# Fitting a nanobody to the ATP synthase epsilon chain

A glutamate lies on a strand of the cyanobacterial ATP synthase epsilon chain, a charged side chain beside a patch of methionine, phenylalanine, isoleucine and leucine. This protein is our target, and the binder is a 119-residue nanobody. All structures and outcomes here come from prediction, not measurement, and real binding may differ.

Target sequence: MGLSLKVISPDRTVVDAETDEVILPSTTGQLGILTDHAPLMSALETGVLRYRQNNAWQTVALMGGFVEVEANEAIVLVTQAELGSEIDPTKARVELEAAEKHLATVKLEDRQEMIRAKQNVRRARARVQATTAV

Starting nanobody: QVQLVESGGGLVQAGGTLKLSCAASGSTFGINVMAWYRQAPGKQRELVASITLLGRTNYADSVKGRFTISKDNAENTLYLRMNSLKPEDTAVYYCKASRFFLGIEDDYWGQGTQVTVSS

The two are predicted to dock like this:
Amino acid sequence: MGLSLKVISPDRTVVDAETDEVILPSTTGQLGILTDHAPLMSALETGVLRYRQNNAWQTVALMGGFVEVEANEAIVLVTQAELGSEIDPTKARVELEAAEKHLATVKLEDRQEMIRAKQNVRRARARVQATTAV
Amino acid sequence: QVQLVESGGGLVQAGGTLKLSCAASGSTFGINVMAWYRQAPGKQRELVASITLLGRTNYADSVKGRFTISKDNAENTLYLRMNSLKPEDTAVYYCKASRFFLGIEDDYWGQGTQVTVSS
Repeated sequence: MGLSLKVISPDRTVVDAETDEVILPSTTGQLGILTDHAPLMSALETGVLRYRQNNAWQTVALMGGFVEVEANEAIVLVTQAELGSEIDPTKARVELEAAEKHLATVKLEDRQEMIRAKQNVRRARARVQATTAV
Repeated sequence: QVQLVESGGGLVQAGGTLKLSCAASGSTFGINVMAWYRQAPGKQRELVASITLLGRTNYADSVKGRFTISKDNAENTLYLRMNSLKPEDTAVYYCKASRFFLGIEDDYWGQGTQVTVSS
């Protein structure tokens, strides 16, 4: 028996797949979901969701989300998501370097920009990681 | 933002049945739990029943077996079917939606609908 996975953003369904394992970037660490997992609700960090389909791992870079698991269903609501296969790895690496350089220039007293710069680094890192999955 | 509008309250005799509705509108993406609460005169607001995105339900002990929570995802509408009503069920019933979006968890409440159960 498999696990039904849906990953949904405000504008589209990003993933609608059967899988036997999902790995999620939970706020408390990496969270692995197999078939017959106990009911669960959790917030997700910006990071990489991984799921296995046809003995191959697939990746999704996601920002800010929520997961519910019940009765071999997993539904993930995200603010943004990109399939790892759709991300240009070279562009993603360049964007990560730029985000890290920008963060290094932000003054500690500029709280709003510090928050934004840190979020941008997390997003850029997730996108790079999604291109190199497994 | 999310707006919640309750309906279906009224006066009913003990043993009777009512069905409450709550229509959600606005920015409803990210609602992960919907619930009914009630507040009787002089009491604190208490959870009656809740339902998740995937349909997992929870009920207060005082209403188990008598009340049924359900939802229509296509219409963003929450229901509470109340059977075998007792005078103790008299309260204002409130719809609540919990939403998680942009890393922020917010709660939204309706205005409430009065349920009065006469003996």

Numbering runs sequentially along each chain, not by an antibody scheme. The glutamate is target E68, and the nanobody's CDR2 loop hydrogen-bonds to it. CDR1 rests on the neighbouring nonpolar surface, while CDR3 reaches target F66 and T79. Each mutant is built on the best design so far, the current lead, which is initially the starting nanobody.

## Mutant 1: N32W/L54H

Binder N32 rests on target M41 and F66. Binder L54 hydrogen-bonds to target E68 through its backbone and lies against E68, V69, E70, E73 and I75. With N32W/L54H, predicted binding comes out far weaker than for the current lead. No reliable pose emerges. Tryptophan may be too bulky, or histidine a poor substitute for leucine.

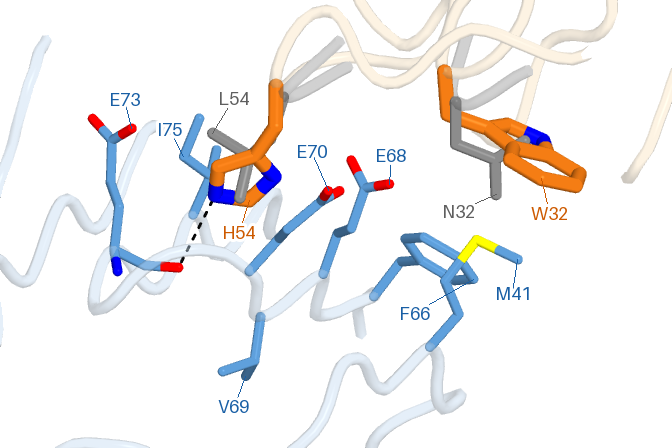
N32W/L54H near target M41, F66 and E68, with old side chains gray, new ones orange and target residues blue. Here and below, any dashes link polar atoms that lie close in one sampled model; the text counts only contacts that most of the models share.

## Mutant 2: F29Y/I31H

In CDR1, F29 sits against target I8, S9, P10 and L77, while I31 only grazes L77. With F29Y/I31H, the binder likely ranks far below the current lead. Y29 keeps those neighbours and adds hydrogen bonds to the backbone of target I8 and V78, but H31 finds no steady partner. Binder F101 shifts off target P10, and N32 and T52 lose target M41, so accommodating the new bonds may disturb the wider fit.

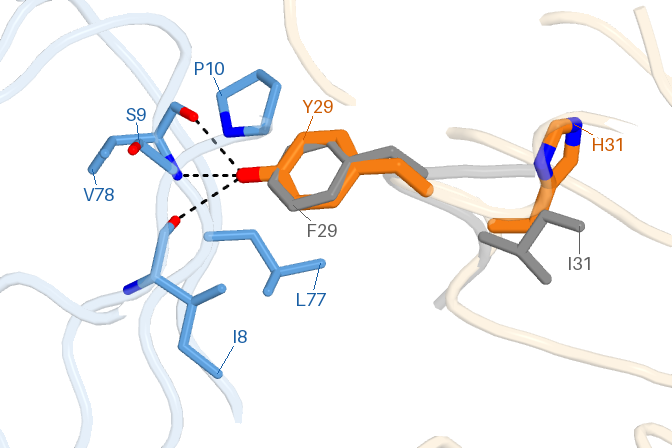
F29Y/I31H beside target I8, P10, L77 and V78.

## Mutant 3: F29T/F101Y

Both binder phenylalanines touch target P10, with F29 also covering I8, S9 and L77 and F101 reaching T79. By the model's reckoning, the F29T/F101Y variant is a much weaker binder than the current lead. Its placement is uncertain. Threonine probably covers too little of the surface under F29, though this pair cannot separate the mutations.

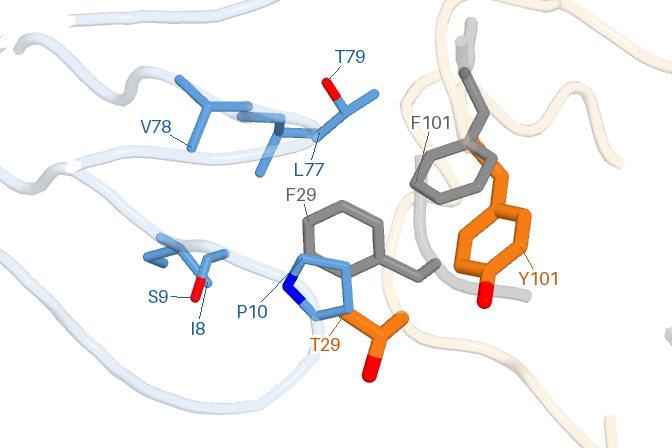
F29T/F101Y around target P10, L77 and T79.

## Mutant 4: N32A/T52N

Binder N32 touches target M41 and F66, and T52 touches M41 and hydrogen-bonds to E68. The predicted affinity conferred by N32A/T52N trails that of the current lead by a wide margin. No convincing complex forms. Alanine has less reach, and asparagine places its polar atoms differently from threonine, so either could loosen the fit.

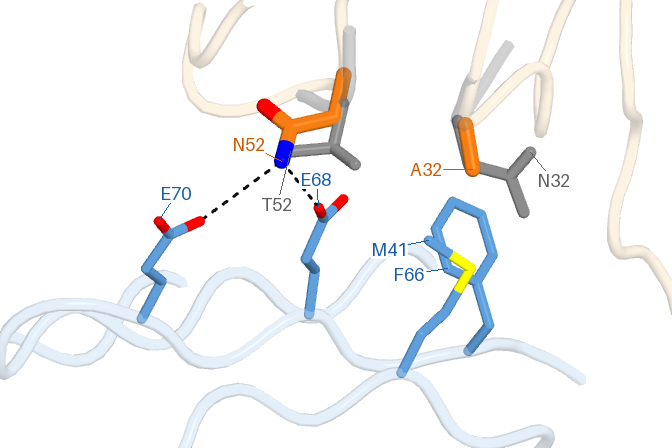
N32A/T52N near target M41, F66 and E68.

## Mutant 5: T52L/L102F

Binder T52 offers its hydroxyl to target E68, and L102 leans on target T79. With T52L/L102F, modelled binding comes out weaker than for the current lead. L52 touches target M41 and E68, but its side chain cannot hydrogen-bond. F102 moves to target T27 and E45, and F101 leaves P10. The new contacts apparently fail to cover these losses.

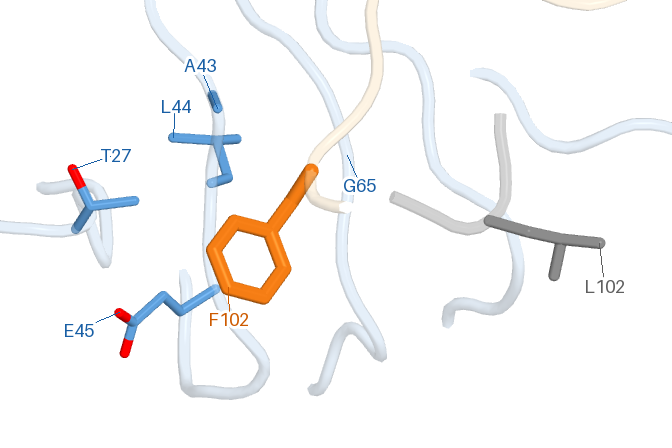
L102F near target T27 and E45, with the old binder overlaid on the new pose.

## Mutant 6: L53I/L54F

Both CDR2 leucines bond to target E68 through their backbones. L53 also covers target I75 and L77, and L54 covers E68 to E70, E73 and I75. With L53I/L54F, the binder likely ranks far below the current lead. There is no dependable pose. Branching near the backbone at 53, or a rigid ring at 54, might misalign the loop.

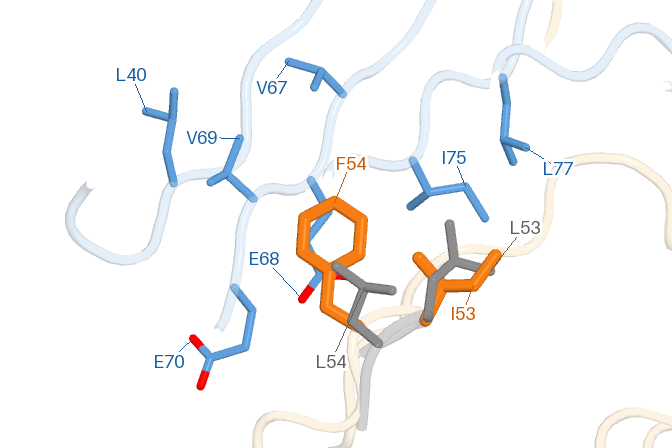
L53I/L54F overlaid on the earlier pose, near target E68, I75 and L77.

## Mutant 7: T52S/F101M

Binder T52 touches target M41 and bonds to E68, while F101 spans target P10 and T79. By the model's reckoning, the T52S/F101M variant is a weaker binder than the current lead. S52 keeps the hydrogen bond but loses the close packing, suggesting that threonine's methyl group is useful. M101 touches target V78 and T79 but gives up P10, which may also cost something.

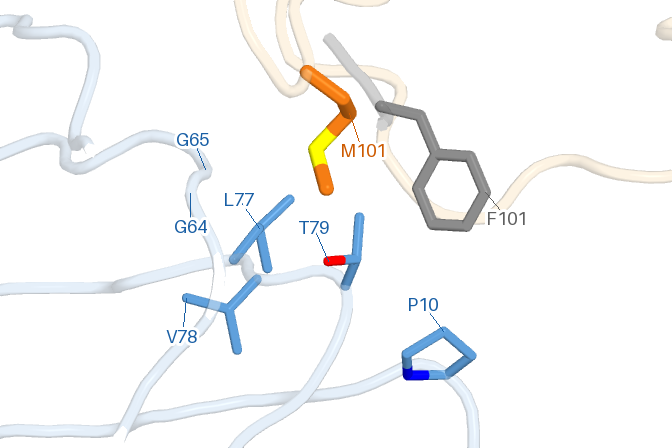
F101M among target P10, V78 and T79.

## Mutant 8: R56L/F100L

Binder R56 lies along target P39 and E70, and F100 covers target A43, G65 and F66. The computed affinity conferred by R56L/F100L falls far short of the current lead's. L56 only brushes target P39 and E68, L100 retains just A43, and the rest of CDR3 slips off P10 and T79. Leucine seems to replace neither arginine's reach and charge nor phenylalanine's flat face.

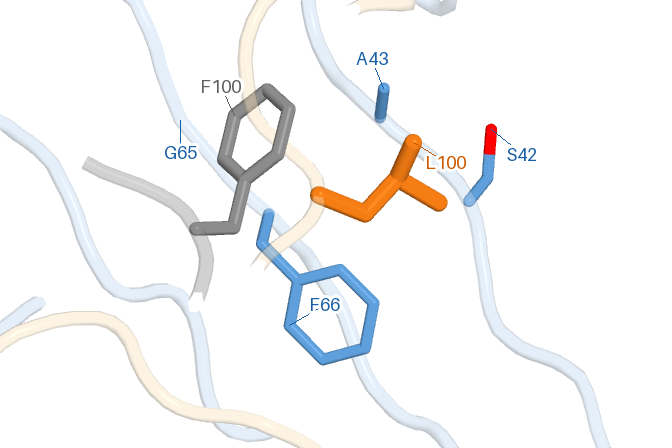
F100L beside target A43, G65 and F66.

## Mutant 9: T52R/L54I

Binder T52 bonds to target E68 by its side chain, and L54 does so by its backbone while reaching target I75. With T52R/L54I, predicted binding comes out much weaker than for the current lead. R52 forms a salt bridge with E68, but the backbone bonds from binder positions 53 and 54 vanish, and I54 misses I75. A charge pair seems a poor trade for a well-seated loop.

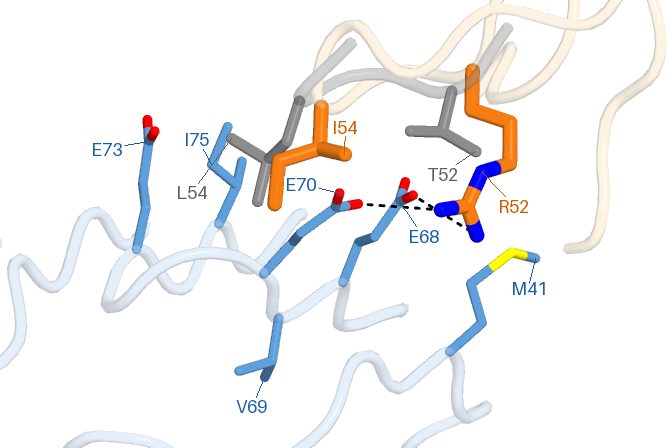
T52R/L54I around target M41, E68 and I75.

## Mutant 10: F101Y/L102N

In CDR3, F101 touches target P10 and T79, and L102 also touches T79. With F101Y/L102N, the binder likely ranks above the current lead. Y101 preserves both contacts, while N102 just skims T79. The contacts do not explain the gain, though more polar side chains may suit a partly exposed edge. Both mutations carry forward into the new lead.

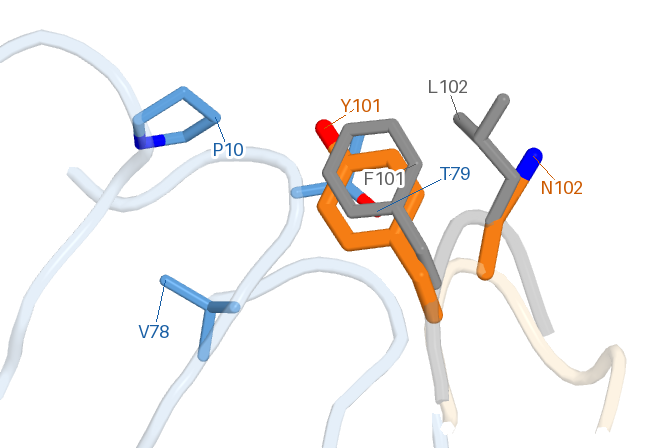
F101Y/L102N beside target P10, V78 and T79.

## Mutant 11: F29N/Y101L

Binder F29 covers target I8, S9, P10 and L77, and Y101 meets P10 and T79. By the model's reckoning, the F29N/Y101L variant is a far weaker binder than the current lead. It finds no trustworthy pose. Both rings flanking target P10 are gone, plausibly taking away much of the nonpolar contact there.

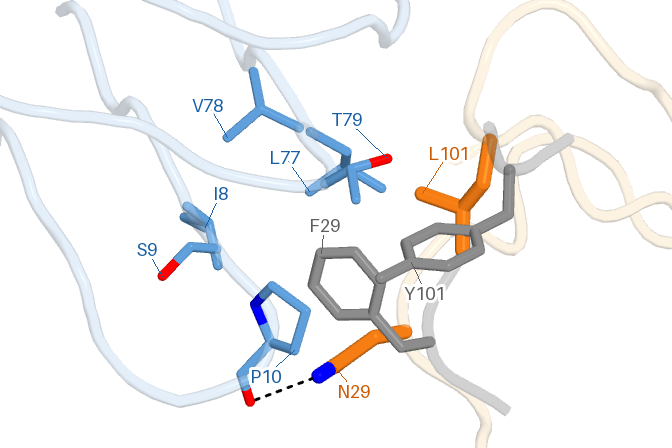
F29N/Y101L around target P10, L77 and T79.

## Mutant 12: F29D/L53V

Binder F29 and L53 both touch target L77, with F29 extending to I8 through P10 and L53 to E68 and I75. The expected affinity conferred by F29D/L53V lags far behind that of the current lead. The pose is unresolved. Burying aspartate's charge on a mostly nonpolar patch is probably costly, and valine repeats the branching of L53I.

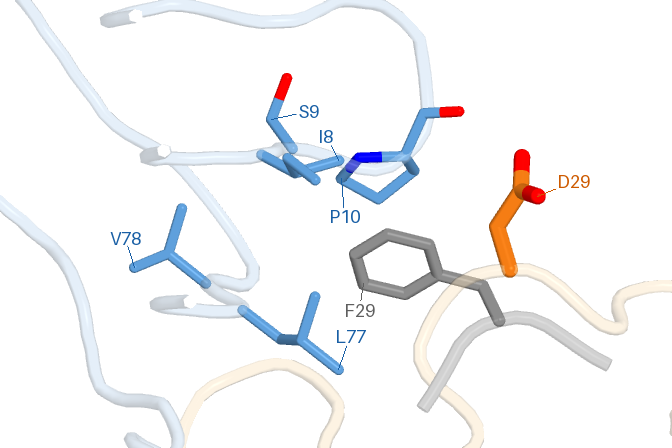
F29D facing target I8, P10 and L77.

## Mutant 13: G30F/L54Y

Binder G30 hardly reaches target L77, while L54 nestles against target E68 to E70, E73 and I75. With G30F/L54Y, modelled binding comes out far weaker than for the current lead. Again a ring at 54 accompanies an uncertain pose, although losing glycine's flexibility at 30 could also be responsible.

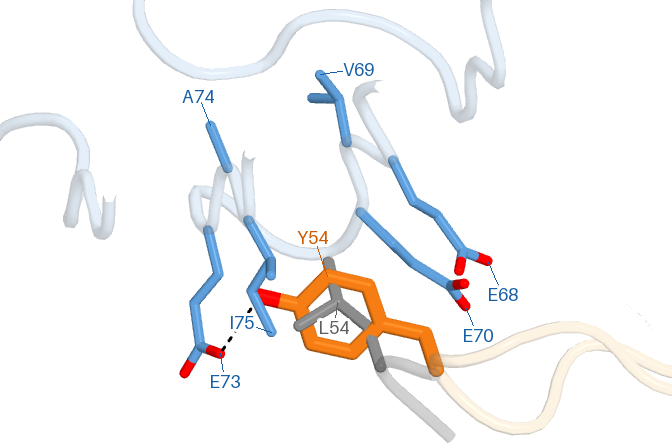
L54Y beside target E68, E70, E73 and I75.

## Mutant 14: T52A/N102F

Binder T52 hydrogen-bonds to target E68, and N102 skims target T79. With T52A/N102F, the binder likely ranks far below the current lead. A52 loses the bond and only grazes target M41 and E68. As in mutant 5, F102 turns to target T27 and E45 while binder residue 101 leaves P10, hinting that this ring pulls CDR3 out of place.

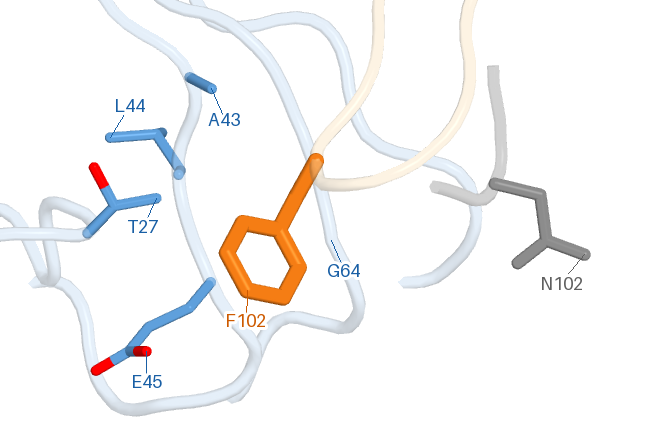
N102F near target T27 and E45, with the old binder overlaid on the new pose.

## Mutant 15: F29T/T52R

Binder F29 occupies the patch around target P10 and L77, and T52 bonds to target E68. By the model's reckoning, the F29T/T52R variant is a much weaker binder than the current lead. It has no clear pose. Since mutant 9 kept one with R52, and F101Y is tolerated in mutant 10, suspicion falls on F29T both here and in mutant 3.

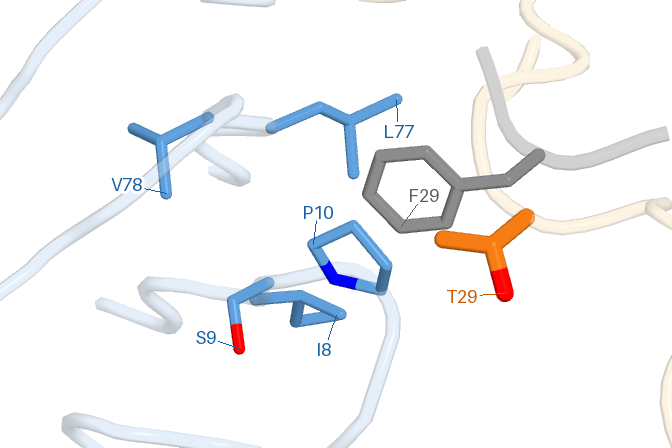
F29T facing target I8, P10 and L77.

## Mutant 16: I31R/R56Q

Binder I31 has no steady target partner, while R56 lies on target P39 and, in this lead, forms a salt bridge with E70. The predicted affinity conferred by I31R/R56Q trails that of the current lead by a long way. No firm placement emerges. Glutamine cannot supply the positive charge, and arginine at 31 might unsettle CDR1.

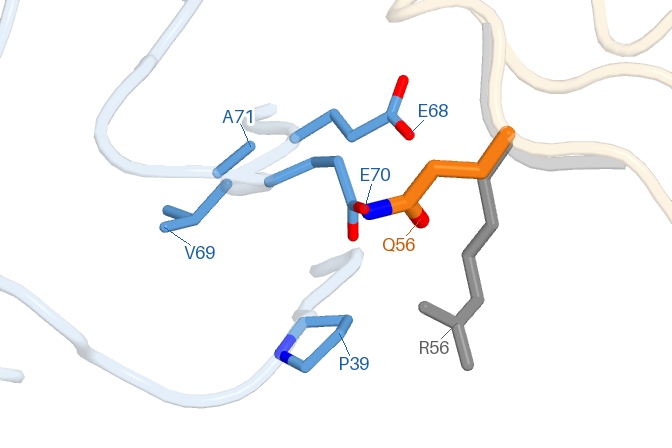
R56Q overlaid on the earlier pose, near target P39 and E70.

## Mutant 17: G30M/F100I

Binder G30 grazes target L77, and F100 lies over target A43, G65 and F66. With G30M/F100I, computed binding comes out far weaker than for the current lead. M30 gains contact with target G65 and L77, but I100 scarcely reaches the ring's former partners, and Y101 loses target P10. As with F100L, an aliphatic side chain appears to cover this surface poorly.

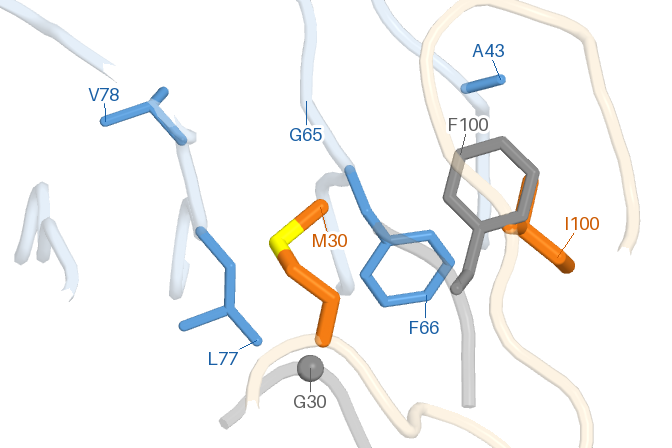
G30M/F100I near target A43, G65, F66 and L77.

## Mutant 18: L53N/F100Y

Binder L53 touches target I75 and L77 and bonds to E68 through its backbone, while F100 covers target A43, G65 and F66. With L53N/F100Y, the binder likely ranks above the current lead. N53 gives up the nonpolar contacts but keeps the backbone bond, Y100 retains the ring's partners, and T52 settles against E68. Asparagine may suit the loop's shape, but neither mutation can be credited alone. Both are kept.

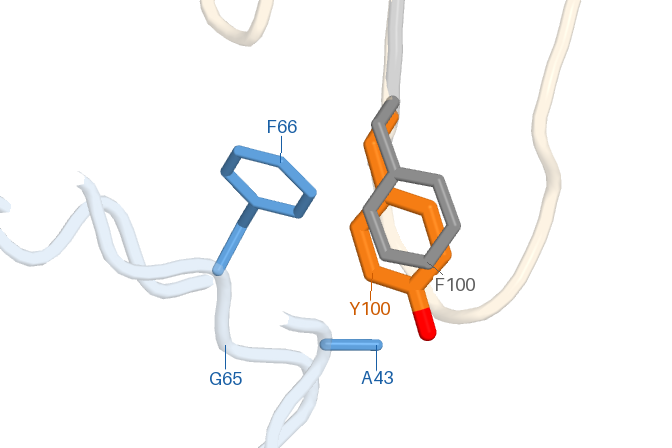
F100Y beside target A43, G65 and F66.

## What this target wants

The best design is mutant 18, which carries L53N/F100Y/F101Y/L102N. It has a confidently modelled interface and is predicted to bind better than the starting nanobody.

Final nanobody: QVQLVESGGGLVQAGGTLKLSCAASGSTFGINVMAWYRQAPGKQRELVASITNLGRTNYADSVKGRFTISKDNAENTLYLRMNSLKPEDTAVYYCKASRYYNGIEDDYWGQGTQVTVSS

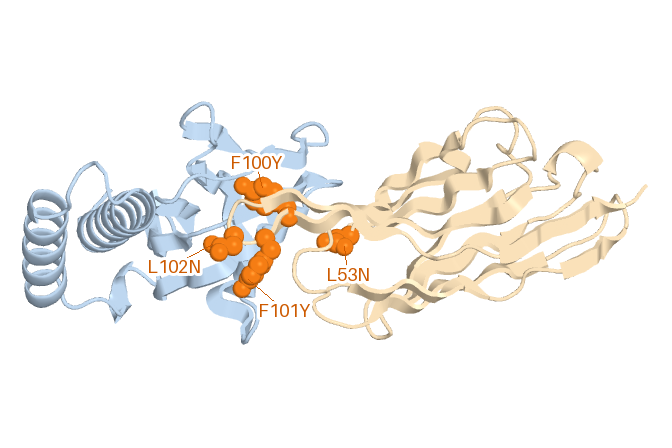
The final complex, with the target pale blue, the binder pale orange and mutated side chains as orange spheres.

Because mutations come in pairs, each preference is an inference. Around target E68, the predictions favor a CDR2 that keeps the T52 hydroxyl bond and the backbone bonds from 53 and 54. Leucine at 54 fares better than rings or isoleucine, while 53 accepts asparagine, so its nonpolar contacts look dispensable. Binder R56 is best left beside target P39 and E70, and N32 against M41 and F66.

Elsewhere, the predictions favor aromatic rings at three binder positions: phenylalanine at 29 over target I8, P10 and L77, tyrosine at 100 over A43, G65 and F66, and tyrosine at 101 against P10 and T79. A small polar residue suits 102.

They disfavor small or charged residues at 29, aliphatic ones at 100 and 101, phenylalanine at 102 and bulk in place of G30. On this surface, an added hydrogen bond or salt bridge does not appear to pay when existing contacts shift to make room for it.